# Side-chain substitutions in a minibinder against a TIGR00266 family protein

The target was a TIGR00266 family protein from Actinomycetes.

Target sequence: MQVRTRHTPNFGVARLVLAPAEMVLVEAQSVLATSYGLAVEQKGGTVALCTAGAEGGWVDVAPVLPGELHTVELDGKNGWCISRLGWLASGSAVLVNPDAPPLKALFGGGDGFLNYAHGQGTILLGCSGALDLVTLGEGEAVTIDSDHVLAFADSVQCRLRALPPEGGQNIRSGEGLVFDFAGPGAVLTQTRGPRRLATWLRANGVSSRS

Starting binder sequence: MSESKKERVRTFYKLGLELASILSPEEEYEYEPIIDFITNNTVEDNYDEEELDLFIEYLKRLIKKIKKRR

Modelled complex:
Amino acid sequence: MQVRTRHTPNFGVARLVLAPAEMVLVEAQSVLATSYGLAVEQKGGTVALCTAGAEGGWVDVAPVLPGELHTVELDGKNGWCISRLGWLASGSAVLVNPDAPPLKALFGGGDGFLNYAHGQGTILLGCSGALDLVTLGEGEAVTIDSDHVLAFADSVQCRLRALPPEGGQNIRSGEGLVFDFAGPGAVLTQTRGPRRLATWLRANGVSSRS
Amino acid sequence: MSESKKERVRTFYKLGLELASILSPEEEYEYEPIIDFITNNTVEDNYDEEELDLFIEYLKRLIKKIKKRR
């Protein structure tokens, strides 16, 4: 598929341009438009399969909230750990599953916060807010709040860590749960935390005008 | 594995089950990373006692916070 973007950086819409008979998987709630006659089939959960006709077609997707778009190209050799909530679309030869060696070492496998993407083709990601790319060399490390992680390459070592409580002060970095990443490889981060937004709305829904 | 580490691993999973039992579906979304960690992780092989103590303290604080909402 060819990805064309507009209204970037932070209000991004992607047009996925499809060759004749080309198929893509999309997050169904993120679709805002399709070419006339594009075949759309629900595949379970919030996933839809789009199939272009003999003349090709397109589908427009955008993150539910304001955010940047990012594409990852897979060549069949390496994969990415991706936030389940950040996935917008992938080519039909891309495999996305929760039970893979990088995730198994961290989460034991099964459905969860992250999925492993591998195979061949394009992955379209949408983040919360603005996107930062953190490139780690061998021996380099970074600590990122768990809610601010969008994705990381499978070459990146990853550990979850709980922060100690603050003595006599407010807790920093939100929930106090962080990832330690070690290179080599890339980590994609986002400037907003979608779970922090949910927490803030809960805390302010009672104090907001109703 | 030492008896002190076995005790920490048991405490970690006990607190994890308690947390999972008290969360609403909306709250599971808020705390998804820790919920995924406690349901699918083999902590005895990957974490030492000091690291486990930090997770135990985190879970205790979170459980207290959730119960206070009720």
């Amino acid at each position: 598929m060819q990805v064309r973007t507009r209204h970037t950086p932070n209000f991004g819409v992607a047009r996925l341009v499809l060759a004749p008979a080309e198929m893509v998987l999309v997050e169904a709630q993120s679709v805002l438009a399709t070419s006339y006659g594009l075949a759309v089939e629900q595949k379970g959960g919030t996933v839809a399969l789009c199939t272009a006709g003999a003349e090709g077609g397109w589908v427009d997707v955008a993150p539910v909230l304001p955010g940047e778009l990012h594409t990852v190209e897979l060549d069949g050799k390496n994969g990415w750990c991706i936030s389940r909530l950040g996935w917008l679309a992938s080519g039909s030869a891309v495999l996305v599953n929760p039970d893979a060696p990088p995730l198994k070492a961290l989460f034991g496998g099964g459905d969860g916060f992250l999925n492993y993407a591998h195979g061949q083709g394009t992955i379209l990601l949408g983040c919360s807010g603005a996107l930062d790319l953190v490139t780690l060399g061998e021996g380099e490390a970074v600590t990122i709040d768990s809610d601010h992680v969008l994705a990381f390459a499978d070459s990146v070592q990853c550990r979850l860590r709980a922060l100690p409580p603050e003595g006599g002060q407010n807790i920093r970095s939100g929930e106090g749960l962080v990832f330690d990443f070690a290179g080599p490889g890339a980590v994609l981060t986002q400037t907003r935390g979608p779970r922090r937004l949910a927490t803030w709305l809960r805390a302010n829904g009672v104090s907001s005008r109703s | 594995m030492s008896e002190s580490k076995k005790e920490r691993v048991r405490t970690f999973y006990k607190l994890g089950l308690e947390l999972a039992s008290i969360l609403s579906p909306e709250e599971e979304y808020e705390y998804e990373p820790i919920i995924d960690f406690i349901t699918n992780n083999t902590v005895e092989d990957n974490y030492d006692e000091e690291e486990l103590d930090l997770f135990i303290e985190y879970l205790k604080r979170l459980i207290k916070k959730i119960k206070k909402r009720r």

All structures and effects on binding described here were computed, and none was measured experimentally.

## Aromatic residues across the binding face

Round 1 combined Phe37Val, in the binder's second helix, with Arg61His, in its third, and the variant was predicted to bind worse than the starting design. Phe37 had rested against target Phe107 and Leu160, whereas the smaller valine reached only Phe107. Histidine lost the contact that Arg61 had made with target Pro165, and polar links to target Arg195 and Thr199 disappeared elsewhere. Reduced hydrophobic packing was a plausible cause, although the two substitutions could not be separated. The starting design remained the parent sequence, to be replaced only when a variant improved on it.

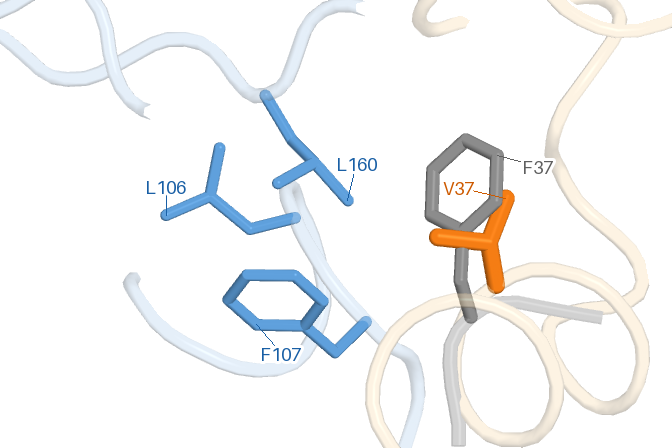
Phe37Val beside target Leu106, Phe107 and Leu160, with the old side chain in gray, the new one in orange and target residues in blue. Here and below, any dashes link polar atoms that lie close in one sampled model; the description keeps to bonds found in a majority of the models.

In round 2, Tyr29Glu and Tyr47Glu together made predicted binding far weaker. Tyr29, in the second helix, had lain against target Leu85, Arg195 and Ala198. Tyr47, in the following loop, had leaned on target Arg159 and formed a hydrogen bond to the backbone of Leu160. The variant could not be placed reliably on the target, so its contacts were unknown. Exchanging two broad rings for charges that are costly to bury probably removed important packing.

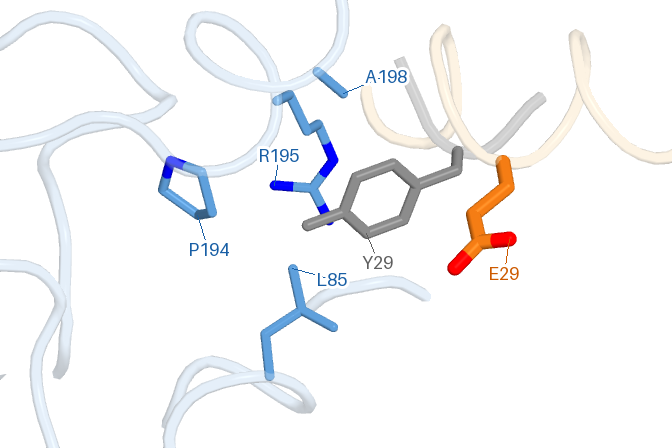
Tyr29Glu with target Leu85, Pro194, Arg195 and Ala198.

Round 3 tested Tyr47Asp alone, which was predicted to diminish binding greatly. Aspartate kept neither of the tyrosine's contacts with the target strand carrying Arg159 and Leu160, and binder Asn46 lost its backbone hydrogen bond to Arg159. A negative charge might seem suited to a site beside an arginine, but the short side chain apparently could not replace the reach and flat surface of the ring.

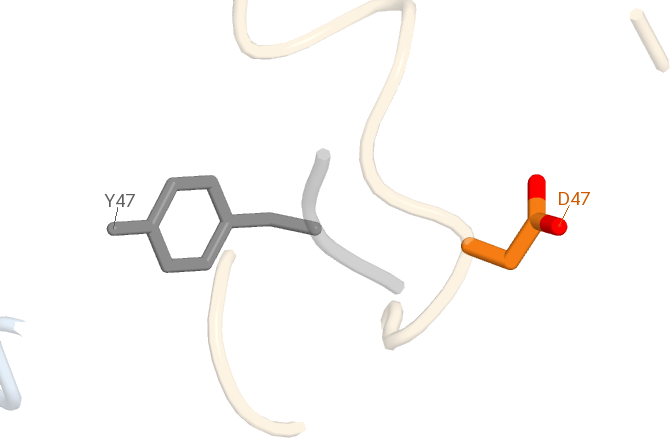
Tyr47Asp, with the old binder superimposed on the new pose and no target residue near enough to draw.

With Tyr58Glu in round 4, the design was predicted to bind far worse. Tyr58 had extended from the third helix onto target Ala162, Gly176 and Leu177, and no dependable binding arrangement emerged for the variant. These target residues offer no positive charge to compensate a buried carboxylate, which may explain why glutamate served so poorly.

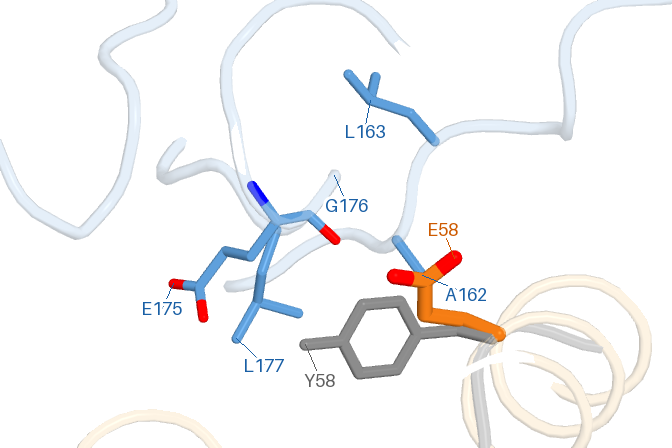
Tyr58Glu superimposed on the earlier design's pose, near target Ala162, Glu175, Gly176 and Leu177.

## Acidic residues of the second helix and the face of the third

Round 5 introduced Asp36Ser and left predicted binding about the same. Asp36, in the second helix, had touched target Phe107, Gly112 and Phe113 and accepted a hydrogen bond from the Phe113 backbone. Serine retained only its packing against Phe113. The lost interactions seemed to have little net value, perhaps because they barely repaid the cost of stripping water from the aspartate.

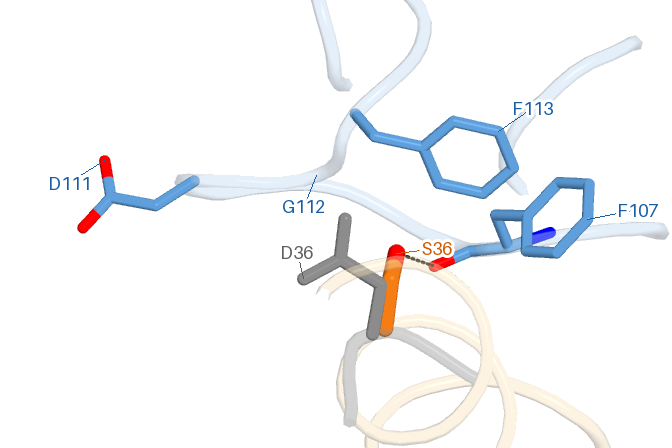
Asp36Ser beside target Phe107, Asp111, Gly112 and Phe113.

Glu32Leu, one helical turn away, made no appreciable difference to predicted binding in round 6. Leucine preserved the contact with target Phe113 but gave up the glutamate's salt bridges to Arg84 and Arg195. Elsewhere, binder Thr39 gained a hydrogen bond to the backbone of target Gly108, while binder Tyr29 lost its backbone bond to Arg195. Either these changes offset one another or the salt bridges contributed little, as is common near solvent.

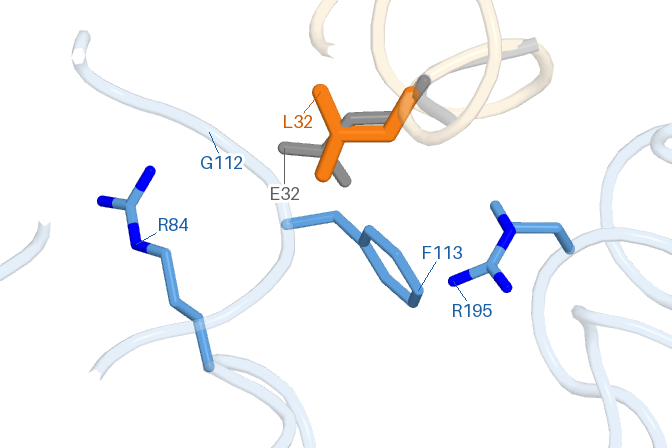
Glu32Leu among target Arg84, Gly112, Phe113 and Arg195.

Round 7 paired Glu32Asp with Tyr58Arg, and predicted binding became much weaker. The modelled complex was too uncertain to show whether aspartate still reached target Arg84 and Arg195, or where the new arginine lay. Because position 32 had tolerated leucine and position 58 had not tolerated glutamate, the loss of the tyrosine over target Ala162 and Leu177 was the likelier cause, though this round did not isolate it.

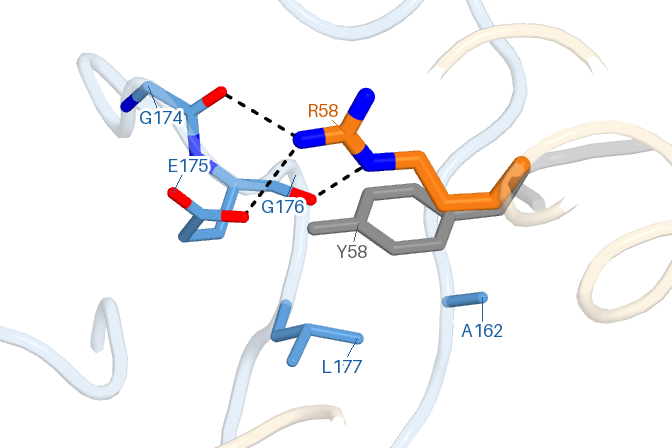
Tyr58Arg with target Ala162, Glu175, Gly176 and Leu177.

In round 8, the third-helix substitution Leu54Asn was predicted to boost binding. Leucine had contacted target Ala162 and Pro164, and asparagine kept both while adding Leu163. Binder Tyr58 also gained a contact with target Glu175, although binder Phe55 and Arg61 lost theirs with Leu160 and Pro165, respectively. A compact polar side chain may have fitted better where the target strand gives way to a loop, but these mixed changes did not clearly explain the gain. The variant became the parent sequence.

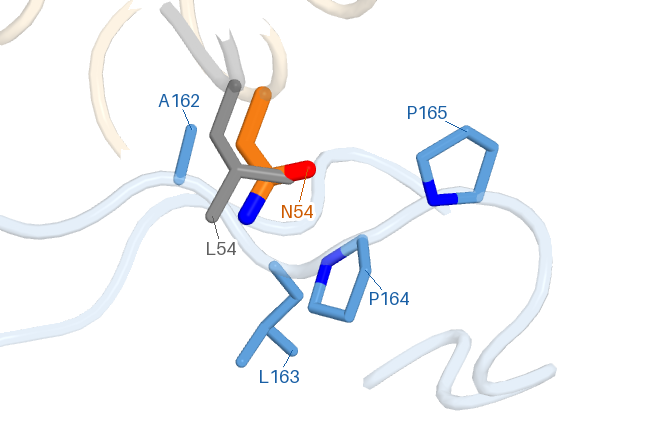
Leu54Asn alongside target Ala162, Leu163, Pro164 and Pro165.

## The binder's loops and adjoining helices

Ser24Thr, made on the new parent sequence in round 9, left predicted binding essentially unchanged. Neither residue at this binder loop position maintained contact with the target, so the added methyl group presumably had nothing to act on.

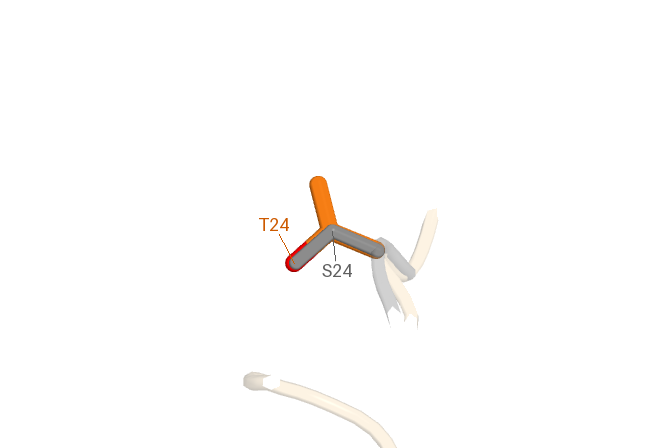
Ser24Thr, with no target residue close enough to be shown.

Round 10 shortened an acidic side chain in the third helix through Glu51Asp, and the variant was predicted to bind about as well as its parent. Aspartate preserved the salt bridge to target Arg159, although binder Asn46 lost its backbone hydrogen bond to that residue. Either length of acid appeared adequate, possibly because the flexible arginine could adjust.

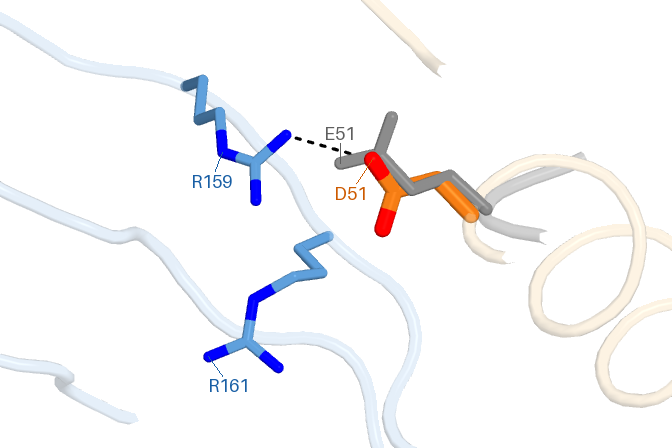
Glu51Asp near target Arg159 and Arg161.

Predicted binding was far weaker after Tyr47Thr in round 11. In the parent sequence, the tyrosine had covered target Arg159 and Leu160 and bonded to the Leu160 backbone, whereas threonine made no lasting contact. Binder Phe37 also parted from target Phe107, and binder Asn40 and Asn46 lost hydrogen bonds to Leu106 and Arg159, respectively. Since neutral threonine fared much as aspartate had, the shared problem was probably the absence of the long aromatic side chain, which seemed to anchor this region.

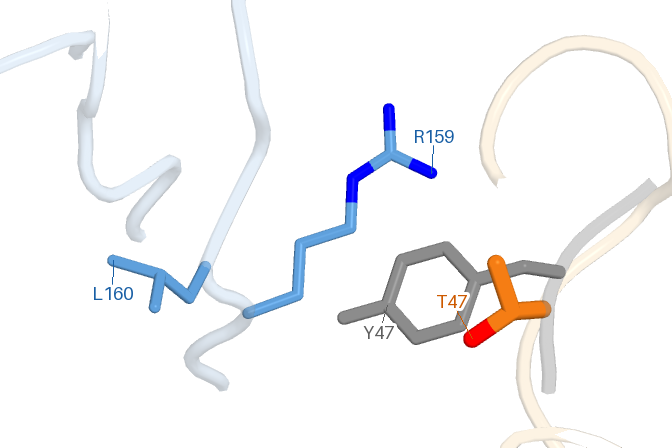
Tyr47Thr with target Arg159 and Leu160.

In round 12, Asn41Gly had little effect on predicted binding. This loop residue had bonded to the backbone of target Leu106 in the starting model, but it held no persistent contact in the current parent, and neither did glycine. A hydrogen bond that came and went between models was probably dispensable.

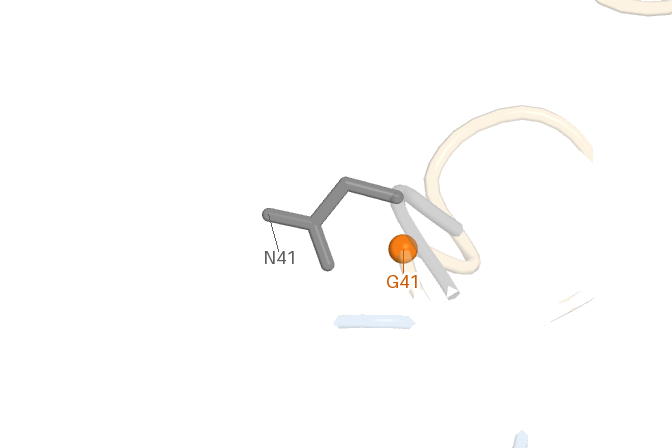
Asn41Gly, with no target residue within drawing distance.

Round 13 combined Asn40Trp with Arg69Ser, a pair predicted to diminish binding. At the end of the second helix, Asn40 had touched target Leu106 and bonded to its backbone, while tryptophan lay against Phe107 and Gly108 instead. Near the binder's C terminus, serine removed both the packing of Arg69 against target Arg202 and the close approach of their positive charges. The lost interactions may have outweighed any relief of repulsion, but neither substitution could be blamed individually.

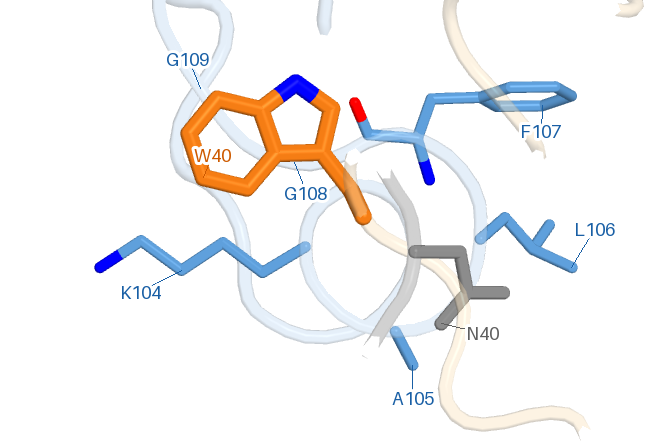
Asn40Trp beside the target segment from Lys104 to Gly109.

Round 14 introduced Phe55Glu, and the design was predicted to bind much worse. The phenylalanine had projected from the third helix onto target Arg161 and Ala162, and without it the binder's position on the target became uncertain. As at position 47, a nearby arginine did not make an acid an adequate replacement, suggesting that this strand favored nonpolar coverage here.

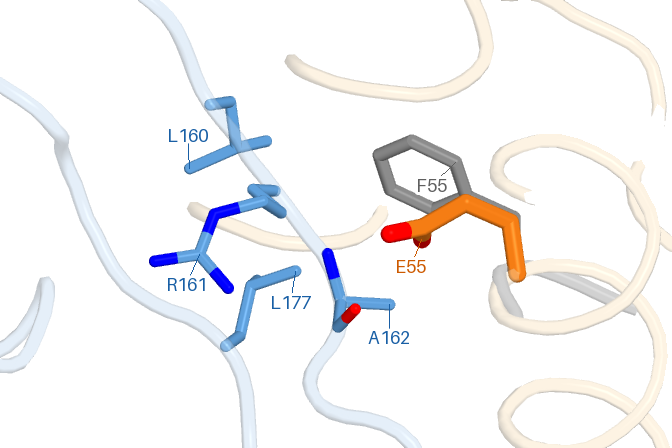
Phe55Glu overlaid on the earlier design's pose, with target Leu160, Arg161, Ala162 and Leu177.

## The second helix opposite target Arg195 and Arg202

In round 15, Glu26Asp and Pro33Ile together were predicted to boost binding. Glu26 had only grazed target Arg202, whereas Asp26 formed a salt bridge and a backbone hydrogen bond with it. Ile33 kept the proline's contacts with target Phe113, Ser146 and Arg195 and also reached Leu160. Binder Tyr29 and Glu30 gained packing against target Pro194 and Arg202, respectively, and binder Asn40 exchanged its hydrogen bond to Leu106 for one between its own backbone and that of Gly108.

Isoleucine may have filled a partly hydrophobic site more fully while restoring the backbone amide hydrogen that proline lacks, and aspartate may have secured the start of the helix. Their separate contributions were unresolved, and both joined Asn54 in the parent sequence.

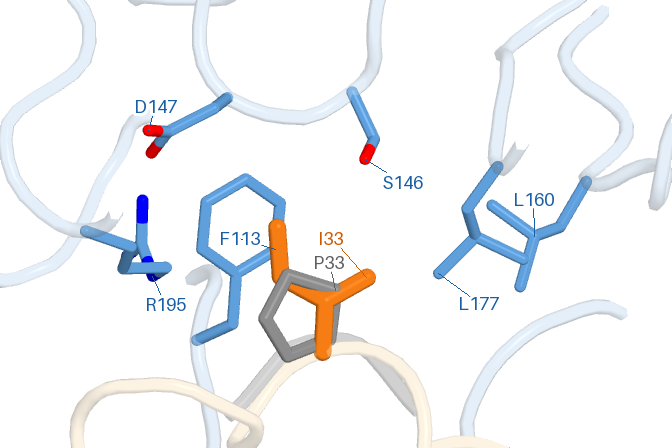
Pro33Ile among target Phe113, Ser146, Leu160, Leu177 and Arg195.

Glu30Trp, in round 16, made predicted binding far weaker. Glu30 had lain along target Ala198, Thr199 and Arg202 and formed a salt bridge with the last. Tryptophan still touched Ala198 and Arg202 but could not pair with the charge. Binder Asp26 also lost both bonds to Arg202, and binder Tyr29 separated from Pro194. The bulky neutral ring thus appeared to disrupt an arrangement in which two acids held one target arginine.

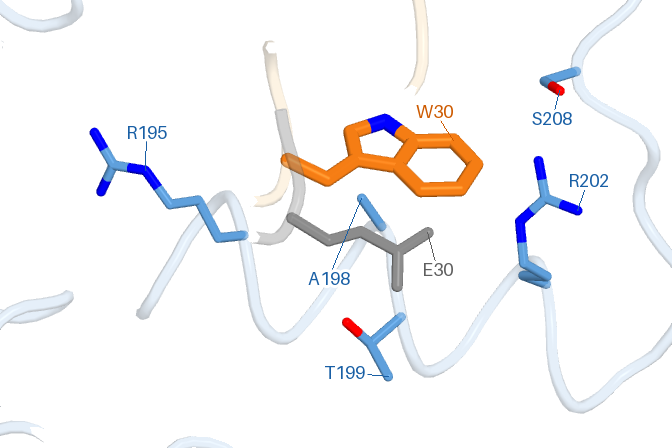
Glu30Trp facing target Arg195, Ala198, Thr199 and Arg202.

The round 17 variant, carrying Glu30Tyr and Arg69Trp, was predicted to bind worse. Tyr30 retained only the contact with target Ala198, and the same Asp26 and Tyr29 interactions vanished. Trp69 settled against target Thr199 and Arg202 without the former charge repulsion, while binder Phe55 and Tyr58 gained contacts with Leu177 and Gly176, respectively. The added packing apparently did not make up for the lost salt bridges, although the effect of Trp69 alone remained unknown.

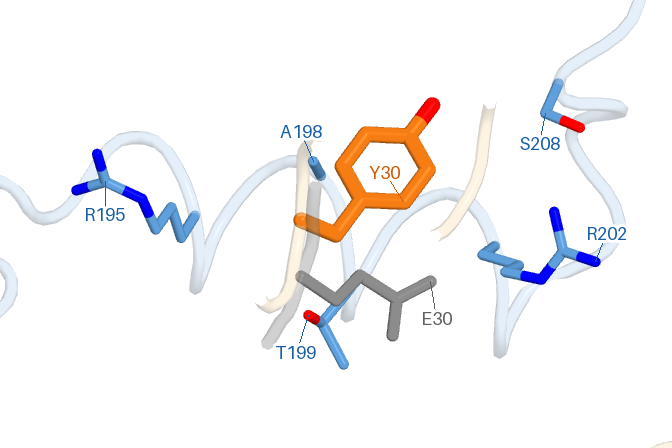
Glu30Tyr with target Arg195, Ala198, Thr199 and Arg202.

In round 18, Ile33Asn was predicted to diminish binding sharply. Asparagine stayed against target Phe113 and Arg195 and formed hydrogen bonds to Ser146 and Arg195, but it no longer reached Leu160. Binder Phe55 also lost Leu160, and binder Tyr29 lost Pro194. The new hydrogen bonds probably could not repay the burial of a polar amide, which suggested that nonpolar packing mattered more at this site.

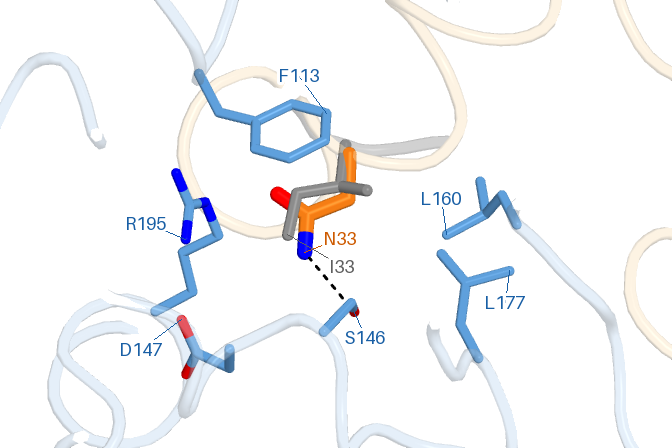
Ile33Asn among target Phe113, Ser146, Leu160, Leu177 and Arg195.

## The interface as a whole

The best design was the round 15 variant, which carried Glu26Asp, Pro33Ile and Leu54Asn. It was predicted to bind far better than the starting design, and its interface was modelled with confidence.

Final binder sequence: MSESKKERVRTFYKLGLELASILSPDEEYEYEIIIDFITNNTVEDNYDEEELDNFIEYLKRLIKKIKKRR

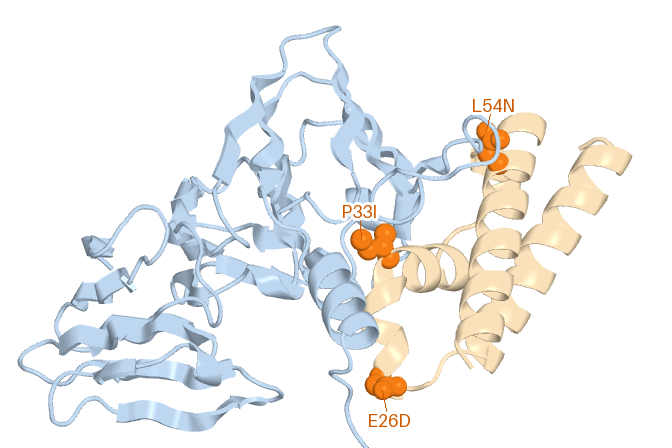
The final complex, with the target in pale blue, the binder in pale orange and the side chains that differ from the start as orange spheres.

The predictions favored a binder that covered the target strand from Arg159 to Ala162, together with neighboring Leu177, using the aromatic side chains of Tyr47, Phe55 and Tyr58. Beside these, asparagine was preferred to leucine at binder position 54. In the second helix, the favored combination was a hydrophobic Ile33 between target Phe113 and Leu160, with acidic Asp26 and Glu30 directed at target Arg202. Binder Tyr29, Phe37 and Asn40 also seemed worth retaining, although the evidence for them, as for Asp26, came only from paired substitutions.

Binder positions 24, 32, 36, 41 and 51 tolerated the single substitutions tested, even where polar contacts were lost. The predictions argued against short side chains at position 47, charged replacements for the interface rings, a polar amide at position 33 and bulky aromatics in place of Glu30.